Reading a nanobody interface with a CDI immunity protein

A loop proline was the most distinctive residue of the target site, surrounded by aromatic rings and an arginine from the starting nanobody. The target was a CDI immunity protein domain-containing protein from Bacillales. All structures and binding changes here were computed, not measured.

Target sequence: MRIDKNFEDLTAMELYFLYLNEDKFVDALEDFSNMIGYGISEFIGCAFPSEYESWEEGYFGDKGVKFEVEPPAVDENKYEIVKNTDFIDFLEKMTHQYLVSFPLDESKVELLLNKIKTTLC

Starting nanobody: QWQLVESGGGLVQAGGSLRLSCTASGRIDDDDHMGWYRQTAGNEREWVAFIFPRRTLRYADSVKGRFTISRDNAKNTVYLQMNSLKPEDTAVYYCAREVRRGPRNTFYWYWGQGTPVTVSS

The predicted pose of the binder on its target:
Amino acid sequence: MRIDKNFEDLTAMELYFLYLNEDKFVDALEDFSNMIGYGISEFIGCAFPSEYESWEEGYFGDKGVKFEVEPPAVDENKYEIVKNTDFIDFLEKMTHQYLVSFPLDESKVELLLNKIKTTLC
Amino acid sequence: QWQLVESGGGLVQAGGSLRLSCTASGRIDDDDHMGWYRQTAGNEREWVAFIFPRRTLRYADSVKGRFTISRDNAKNTVYLQMNSLKPEDTAVYYCAREVRRGPRNTFYWYWGQGTPVTVSS
């Protein structure tokens, strides 16, 4: 996906979507619709709270969406937990960008996006 | 099974150049996560240069401006052009490919045999 910022200024969520190829965008939405983070690489991923029990190493609480980017994908580890509303807002922007390139996918993408919004809000 | 074969290593004087090649047994394309790691005796492998999707090229700080990674999909080959070599670049260089497999975030690594590089002062 395309992000109009300098690489060094990107947040972990912005870096994740920078690395997400357009041909994988629908696959990522399908996983998000099931509250499963889509891993781009061992070094580039996201996760939902429901993926972890409180004793598991990856646990980060019960709110938000975790984004993590590690070398070699970035010079130093970047990590953030994004509020559900901020995640949805950004995902809507990325969906609009995707549909400019792939307008025939609109019905499928709208269905997946609505499922994500219903579950997170 | 996928195989990676490195070539082009050897002995070179400081300030010299080498070009490493990594030929894959299967087809590679712009979606492949591929690159180069290096290892000195008694140490862990460290990343050197890596290609992420959308032709995003990453370099370790120690090699930026001196090394260039490239890919020739028609030849199933990834290259590492190493210029201005230093004794500190002496290592075994490994070609690596990261592959996403399965419905979950499972990543597999394919490694070449390694090609030794010695930079004499």

Residues are numbered sequentially along each chain, not by an antibody scheme, which makes that proline target P72. Every mutation was in the binder, and each trial was built on and compared with the baseline, the best design up to that point.

Trial 1. The D31F, R58V variant was expected to bind far more weakly than the starting design. In CDR2, R58 had lain against target F7 and P72 to V74, hydrogen-bonded to the P72 backbone and formed a salt bridge with target D75. Valine, short and uncharged, reached only P72 and A73. In CDR1, F31 lost the aspartate's hydrogen bond to target N21. Either loss could have contributed, and neither mutation was kept.

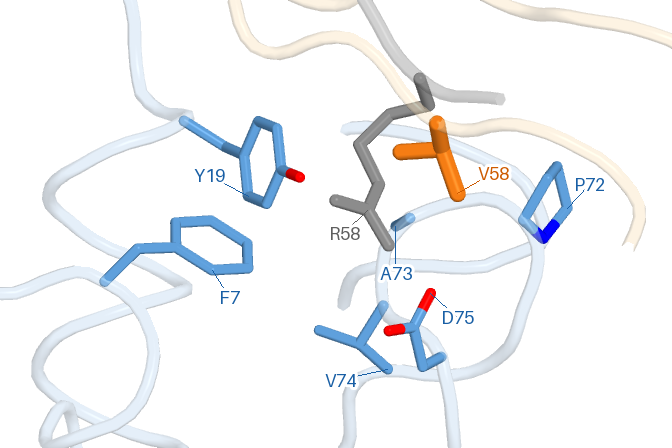
R58V beside target F7, Y19 and P72 to D75, with the old side chain gray, the new one orange and target residues blue. These views use one predicted model apiece and draw its polar contacts as dashes; a bond that most other predictions lack is treated as absent in the text.

Trial 2. Introducing R54S, T56I and R104K gave a predicted improvement in binding. In CDR2, R54 had only grazed the target, whereas S54 made a backbone hydrogen bond to target N21. I56 kept threonine's contact with target Y19 and added L18, plausibly because a larger nonpolar side chain suited that hydrophobic patch. Position 104 in CDR3 made no lasting contact either way. No mutation could be credited alone, and all three entered the baseline.

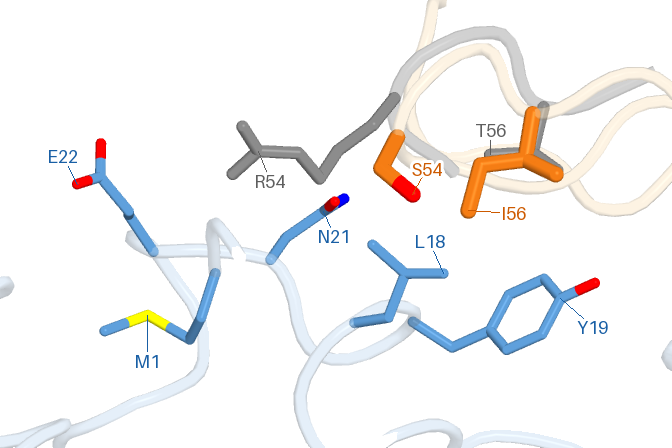
R54S and T56I with target M1, L18, Y19, N21 and E22.

Trial 3. D31H, F52L and R100N were expected to weaken the complex. In CDR2, the F52 ring had spanned target Y19, I44, P72 and A73, but leucine held only Y19 and A73. In CDR3, N100 gave up arginine's salt bridge to the target's own D31, its contact with target Y38 and its hydrogen bond to the G39 backbone. Binder H31 bonded to target D23 instead of N21, apparently too little compensation. The baseline stood.

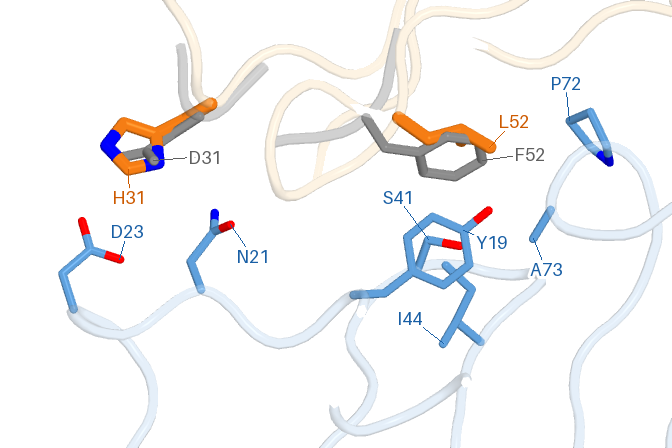
F52L and D31H with target Y19, N21, D23, I44, P72 and A73.

Trial 4. The H33T, R58N variant was predicted to bind more weakly than the baseline. N58 still hydrogen-bonded to the backbone of target P72 and A73, but lost arginine's packing and the D75 salt bridge, suggesting that backbone bonds were only part of arginine's contribution. In CDR1, T33 also lost histidine's contacts with target I40 and S41, so the cause remained ambiguous. The pair was dropped.

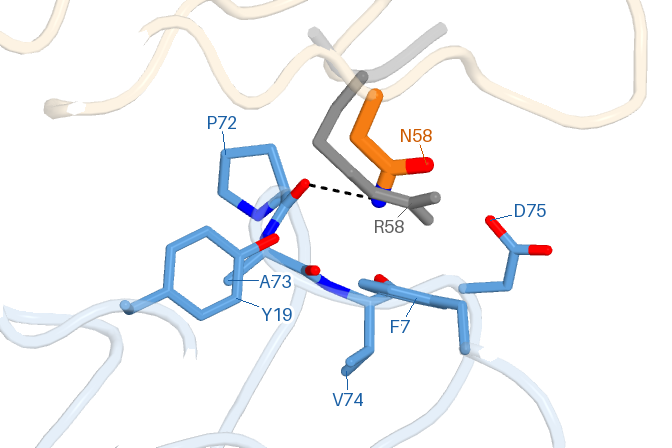
R58N with target F7, Y19 and P72 to D75.

Trial 5. Combining D30N with R58N brought a decline in modelled binding. Binder position 30, in CDR1, had no persistent partner before or after. N58 engaged only target P72, leaving F7, A73, V74 and D75. The shortened side chain at 58 was therefore the likelier cause, and the baseline was retained.

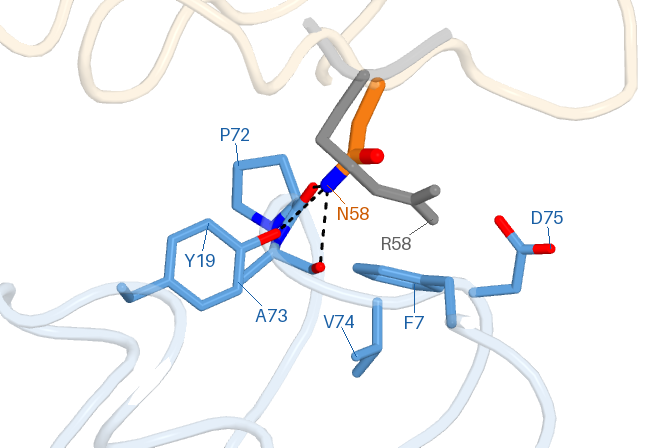
R58N beside the target's P72 to D75 loop, F7 and Y19.

Trial 6. F52Y and F107L were predicted to loosen the complex. Tyrosine added only a hydroxyl, yet Y52 lost contact with target P72. In CDR3, F107 had covered target G39 to E42, while leucine met only S41, and binder N105 lost its hydrogen bonds to the backbone of target G37 and G39. A broad, flat ring probably fitted this loop better than a branched chain. Neither mutation was carried forward.

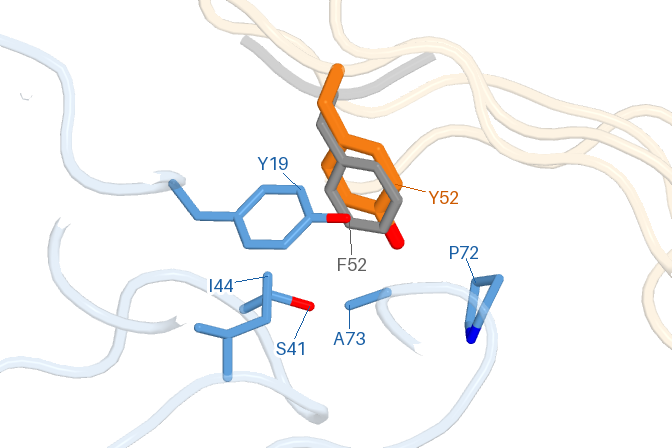
F52Y with target Y19, S41, I44, P72 and A73.

Trial 7. The F52Q, S54D variant was expected to hold the target less tightly than the baseline. Q52 stayed against target Y19 and bonded to its backbone, but left I44, P72 and A73, nonpolar partners that seemed poorly suited to an amide. D54 lost the backbone hydrogen bond to target N21. Both mutations were discarded.

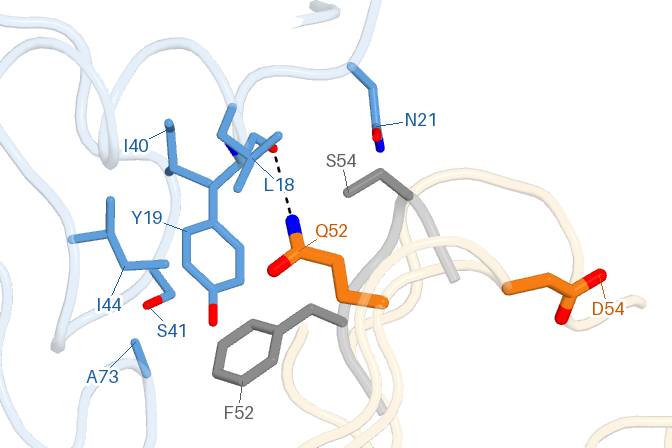
F52Q and S54D with target L18, Y19, N21, I44 and A73.

Trial 8. Introducing E98R and R100H produced a large decline in predicted binding. In CDR3, E98 had sat near the like charge of target E42, and R98 turned that into a salt bridge. However, glutamate's hydrogen bonds to target S41 and the E42 backbone disappeared, and H100 lost arginine's hold on target D31, Y38 and G39. These losses apparently outweighed the new charge pair, although E98R was never tested alone. The baseline stood.

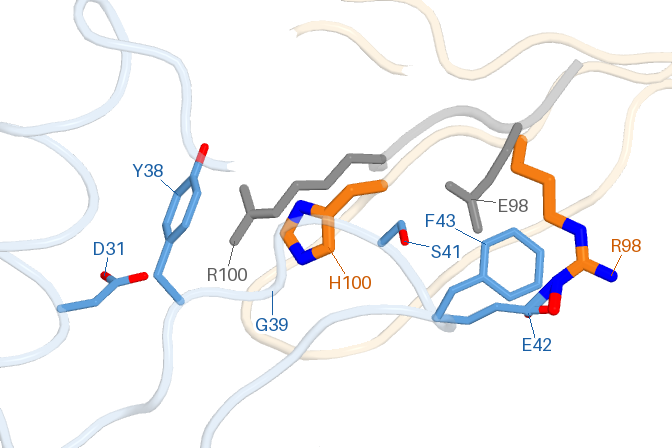
E98R and R100H with target D31, Y38, G39 and S41 to F43.

Trial 9. D31S and H33T were expected to strengthen the complex. Serine gave up the hydrogen bond to target N21, but removed a negative charge near target D23 and rested against K24. T33 merely brushed target S41. Meanwhile, binder F52 gained target F43, binder P53 gained target I40, and binder S54 bonded to the target's L18 backbone. Reduced repulsion and a closer fit of CDR2 may both have helped. The pair joined the baseline.

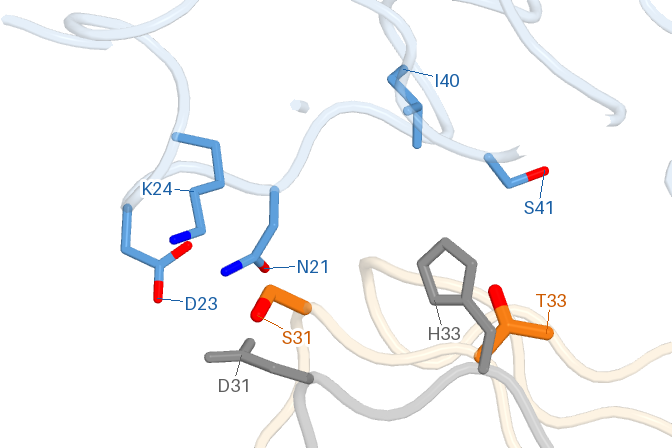
D31S and H33T with target N21, D23, K24, I40 and S41.

Trial 10. The D30N, R58N variant was predicted to bind far more weakly than this updated baseline. Binder position 30 only skimmed target N21 in either form. N58 kept just a hydrogen bond to the target's P72 backbone, and binder S54 lost its bonds to the backbone of target Y19 and L20. Framework K64 regained a salt bridge to target D75, evidently without making up the difference. The pair was again dropped.

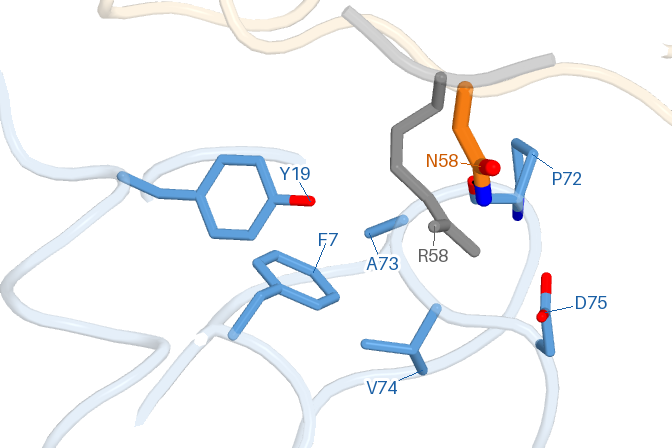
R58N near target F7, Y19, P72, A73, V74 and D75.

Trial 11. Introducing D29S and R101G gave essentially no shift in predicted binding. Neither position, in CDR1 and CDR3 respectively, engaged the target consistently before or after, which probably explained why their charges were dispensable. Binder S54 lost its bond to target L20, and binder K104 its contact with target D31, at no evident cost. The baseline was unchanged.

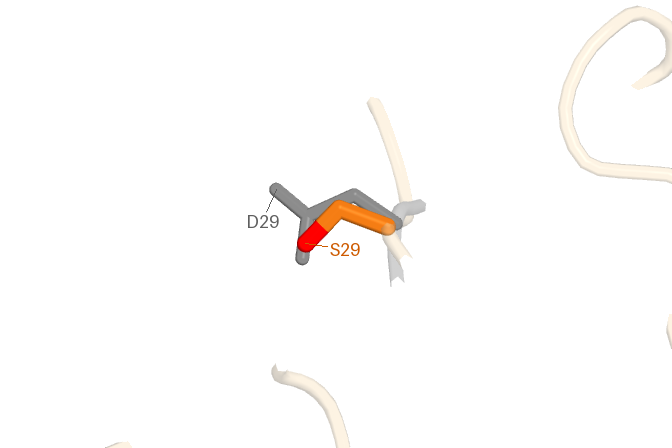
D29S, with no target residue close enough to be drawn.

Trial 12. R58N, R100S and R101G were expected to weaken the complex greatly. N58 retained only its bond to the target's P72 backbone, and S100 reached none of target D31, Y38 and G39. Binder position 101 remained unengaged. Losing salt bridges and packing in both CDR2 and CDR3 was the likely explanation, and nothing was kept.

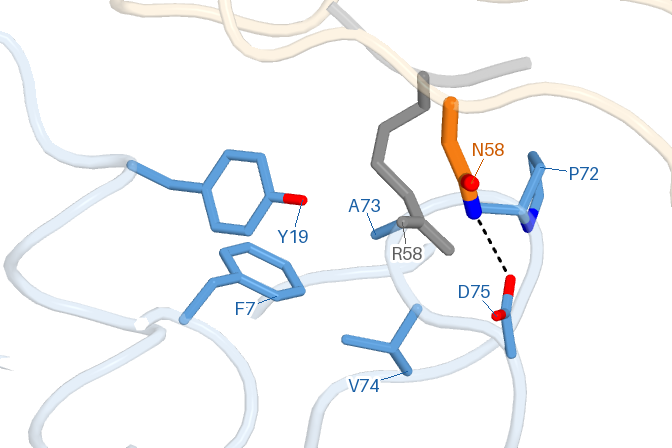
R58N shown with target F7, Y19 and the P72 to D75 loop.

Trial 13. The D30N, R58N, G102P variant was predicted to bind much more weakly than the baseline. Proline restricts a backbone far more than glycine, but this CDR3 position had no stable contact with either residue. N30 only grazed target N21, and N58 again held just the target's P72 backbone. The result resembled trial 10, with no sign of rescue by proline, and the baseline stood.

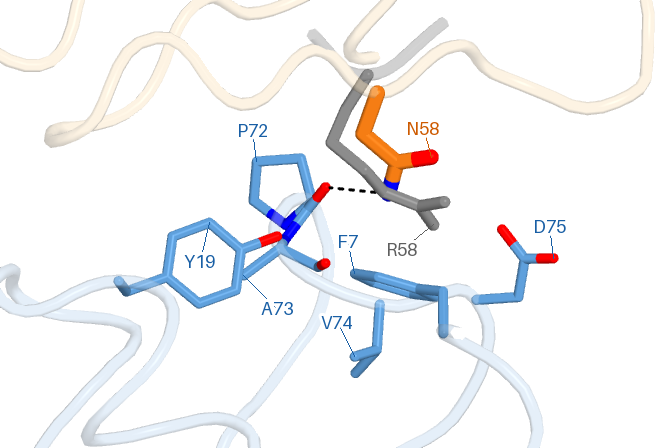
R58N alongside target F7, Y19 and P72 to D75.

Trial 14. Pairing S31Q with F107S brought a decline in computed binding. Q31 stayed against target K24 and added a hydrogen bond to it. S107, however, scarcely reached target E42 and no longer covered G39 to S41, while binder S54 lost bonds to the backbone of target L18, L20 and N21. Together with trial 6, this suggested that position 107 needed its ring. Neither mutation was kept.

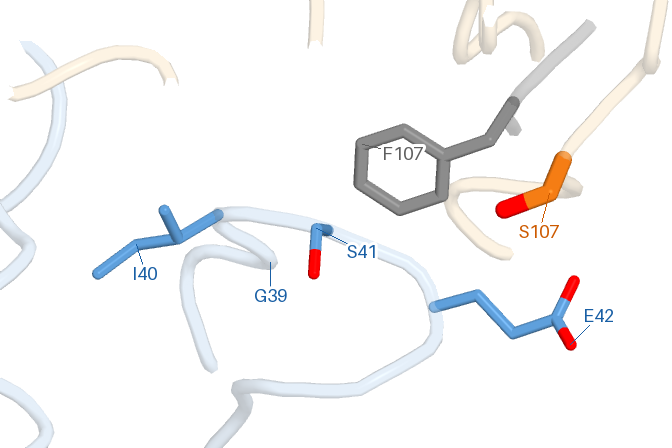
F107S with target G39, I40, S41 and E42.

Trial 15. S31R and R58Y were expected to weaken the complex severely. R31 placed a positive charge near target K24, much as the original aspartate had placed a negative one near target D23. Y58 touched only target P72, without arginine's backbone hydrogen bonds or D75 salt bridge, so bulk alone seemed an inadequate replacement. The baseline was retained.

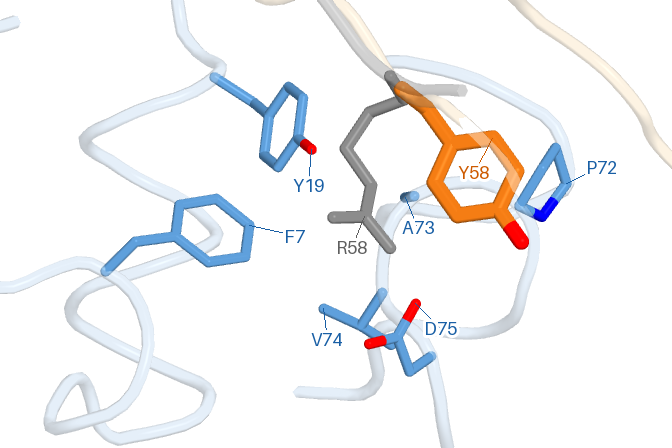
R58Y with target F7, Y19 and P72 to D75.

Trial 16. The M34F, R55N, R58N variant was predicted to bind about as tightly as the baseline. Binder positions 34 in CDR1 and 55 in CDR2 had no regular target partners before or after. This time N58 hydrogen-bonded to target D75 as well as the P72 backbone, and binder F50 gained target F43. These gains may have offset the missing arginine, but binder S54 also lost hydrogen bonds, and the contacts did not fully explain the result. The mutations were not adopted.

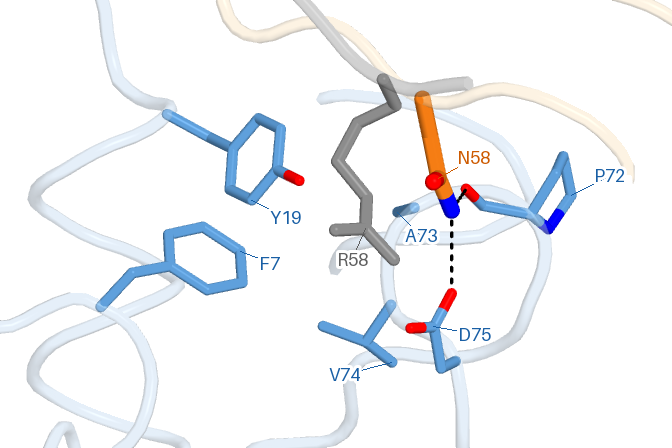
R58N next to target F7, Y19 and P72 to D75.

The best design was the one from trial 9, carrying D31S, H33T, R54S, T56I and R104K. It was predicted to bind far better than the starting nanobody, and its interface was modelled with confidence.

Final nanobody: QWQLVESGGGLVQAGGSLRLSCTASGRIDDSDTMGWYRQTAGNEREWVAFIFPSRILRYADSVKGRFTISRDNAKNTVYLQMNSLKPEDTAVYYCAREVRRGPKNTFYWYWGQGTPVTVSS

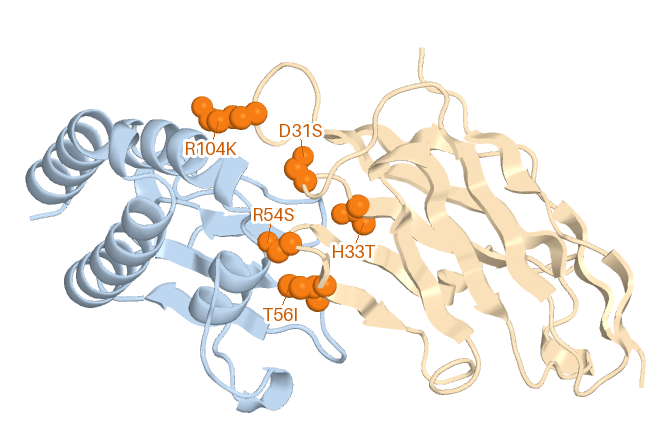
The whole final complex, with the target pale blue, the binder pale orange and side chains that differ from the start as orange spheres.

Because mutations always came in groups, the preferences at single positions are inferences. The predictions favored phenylalanine at binder position 52, against target Y19, F43, I44, P72 and A73, and at 107, across target G39 to E42. They also favored arginine at 58 and 100, where a long side chain combined packing, hydrogen bonding to the target backbone and a salt bridge, to target D75 and D31 respectively. Binder W47 and F50 against target P72, and N105 and W109 along target G37 to F43, completed this core but were never varied.

Around the core, the predictions favored small, neutral residues at binder positions 31 and 33 together, serine at 54 beside the target's L18 to N21 backbone, and a nonpolar side chain at 56. They argued against either charge at 31, which faced both target D23 and K24, against replacing the phenylalanines, and against giving up E98 and R100 together for a new salt bridge. Replacing R58 was tolerated only in the variant where its substitute still reached target D75, so keeping that arginine was the better-supported choice.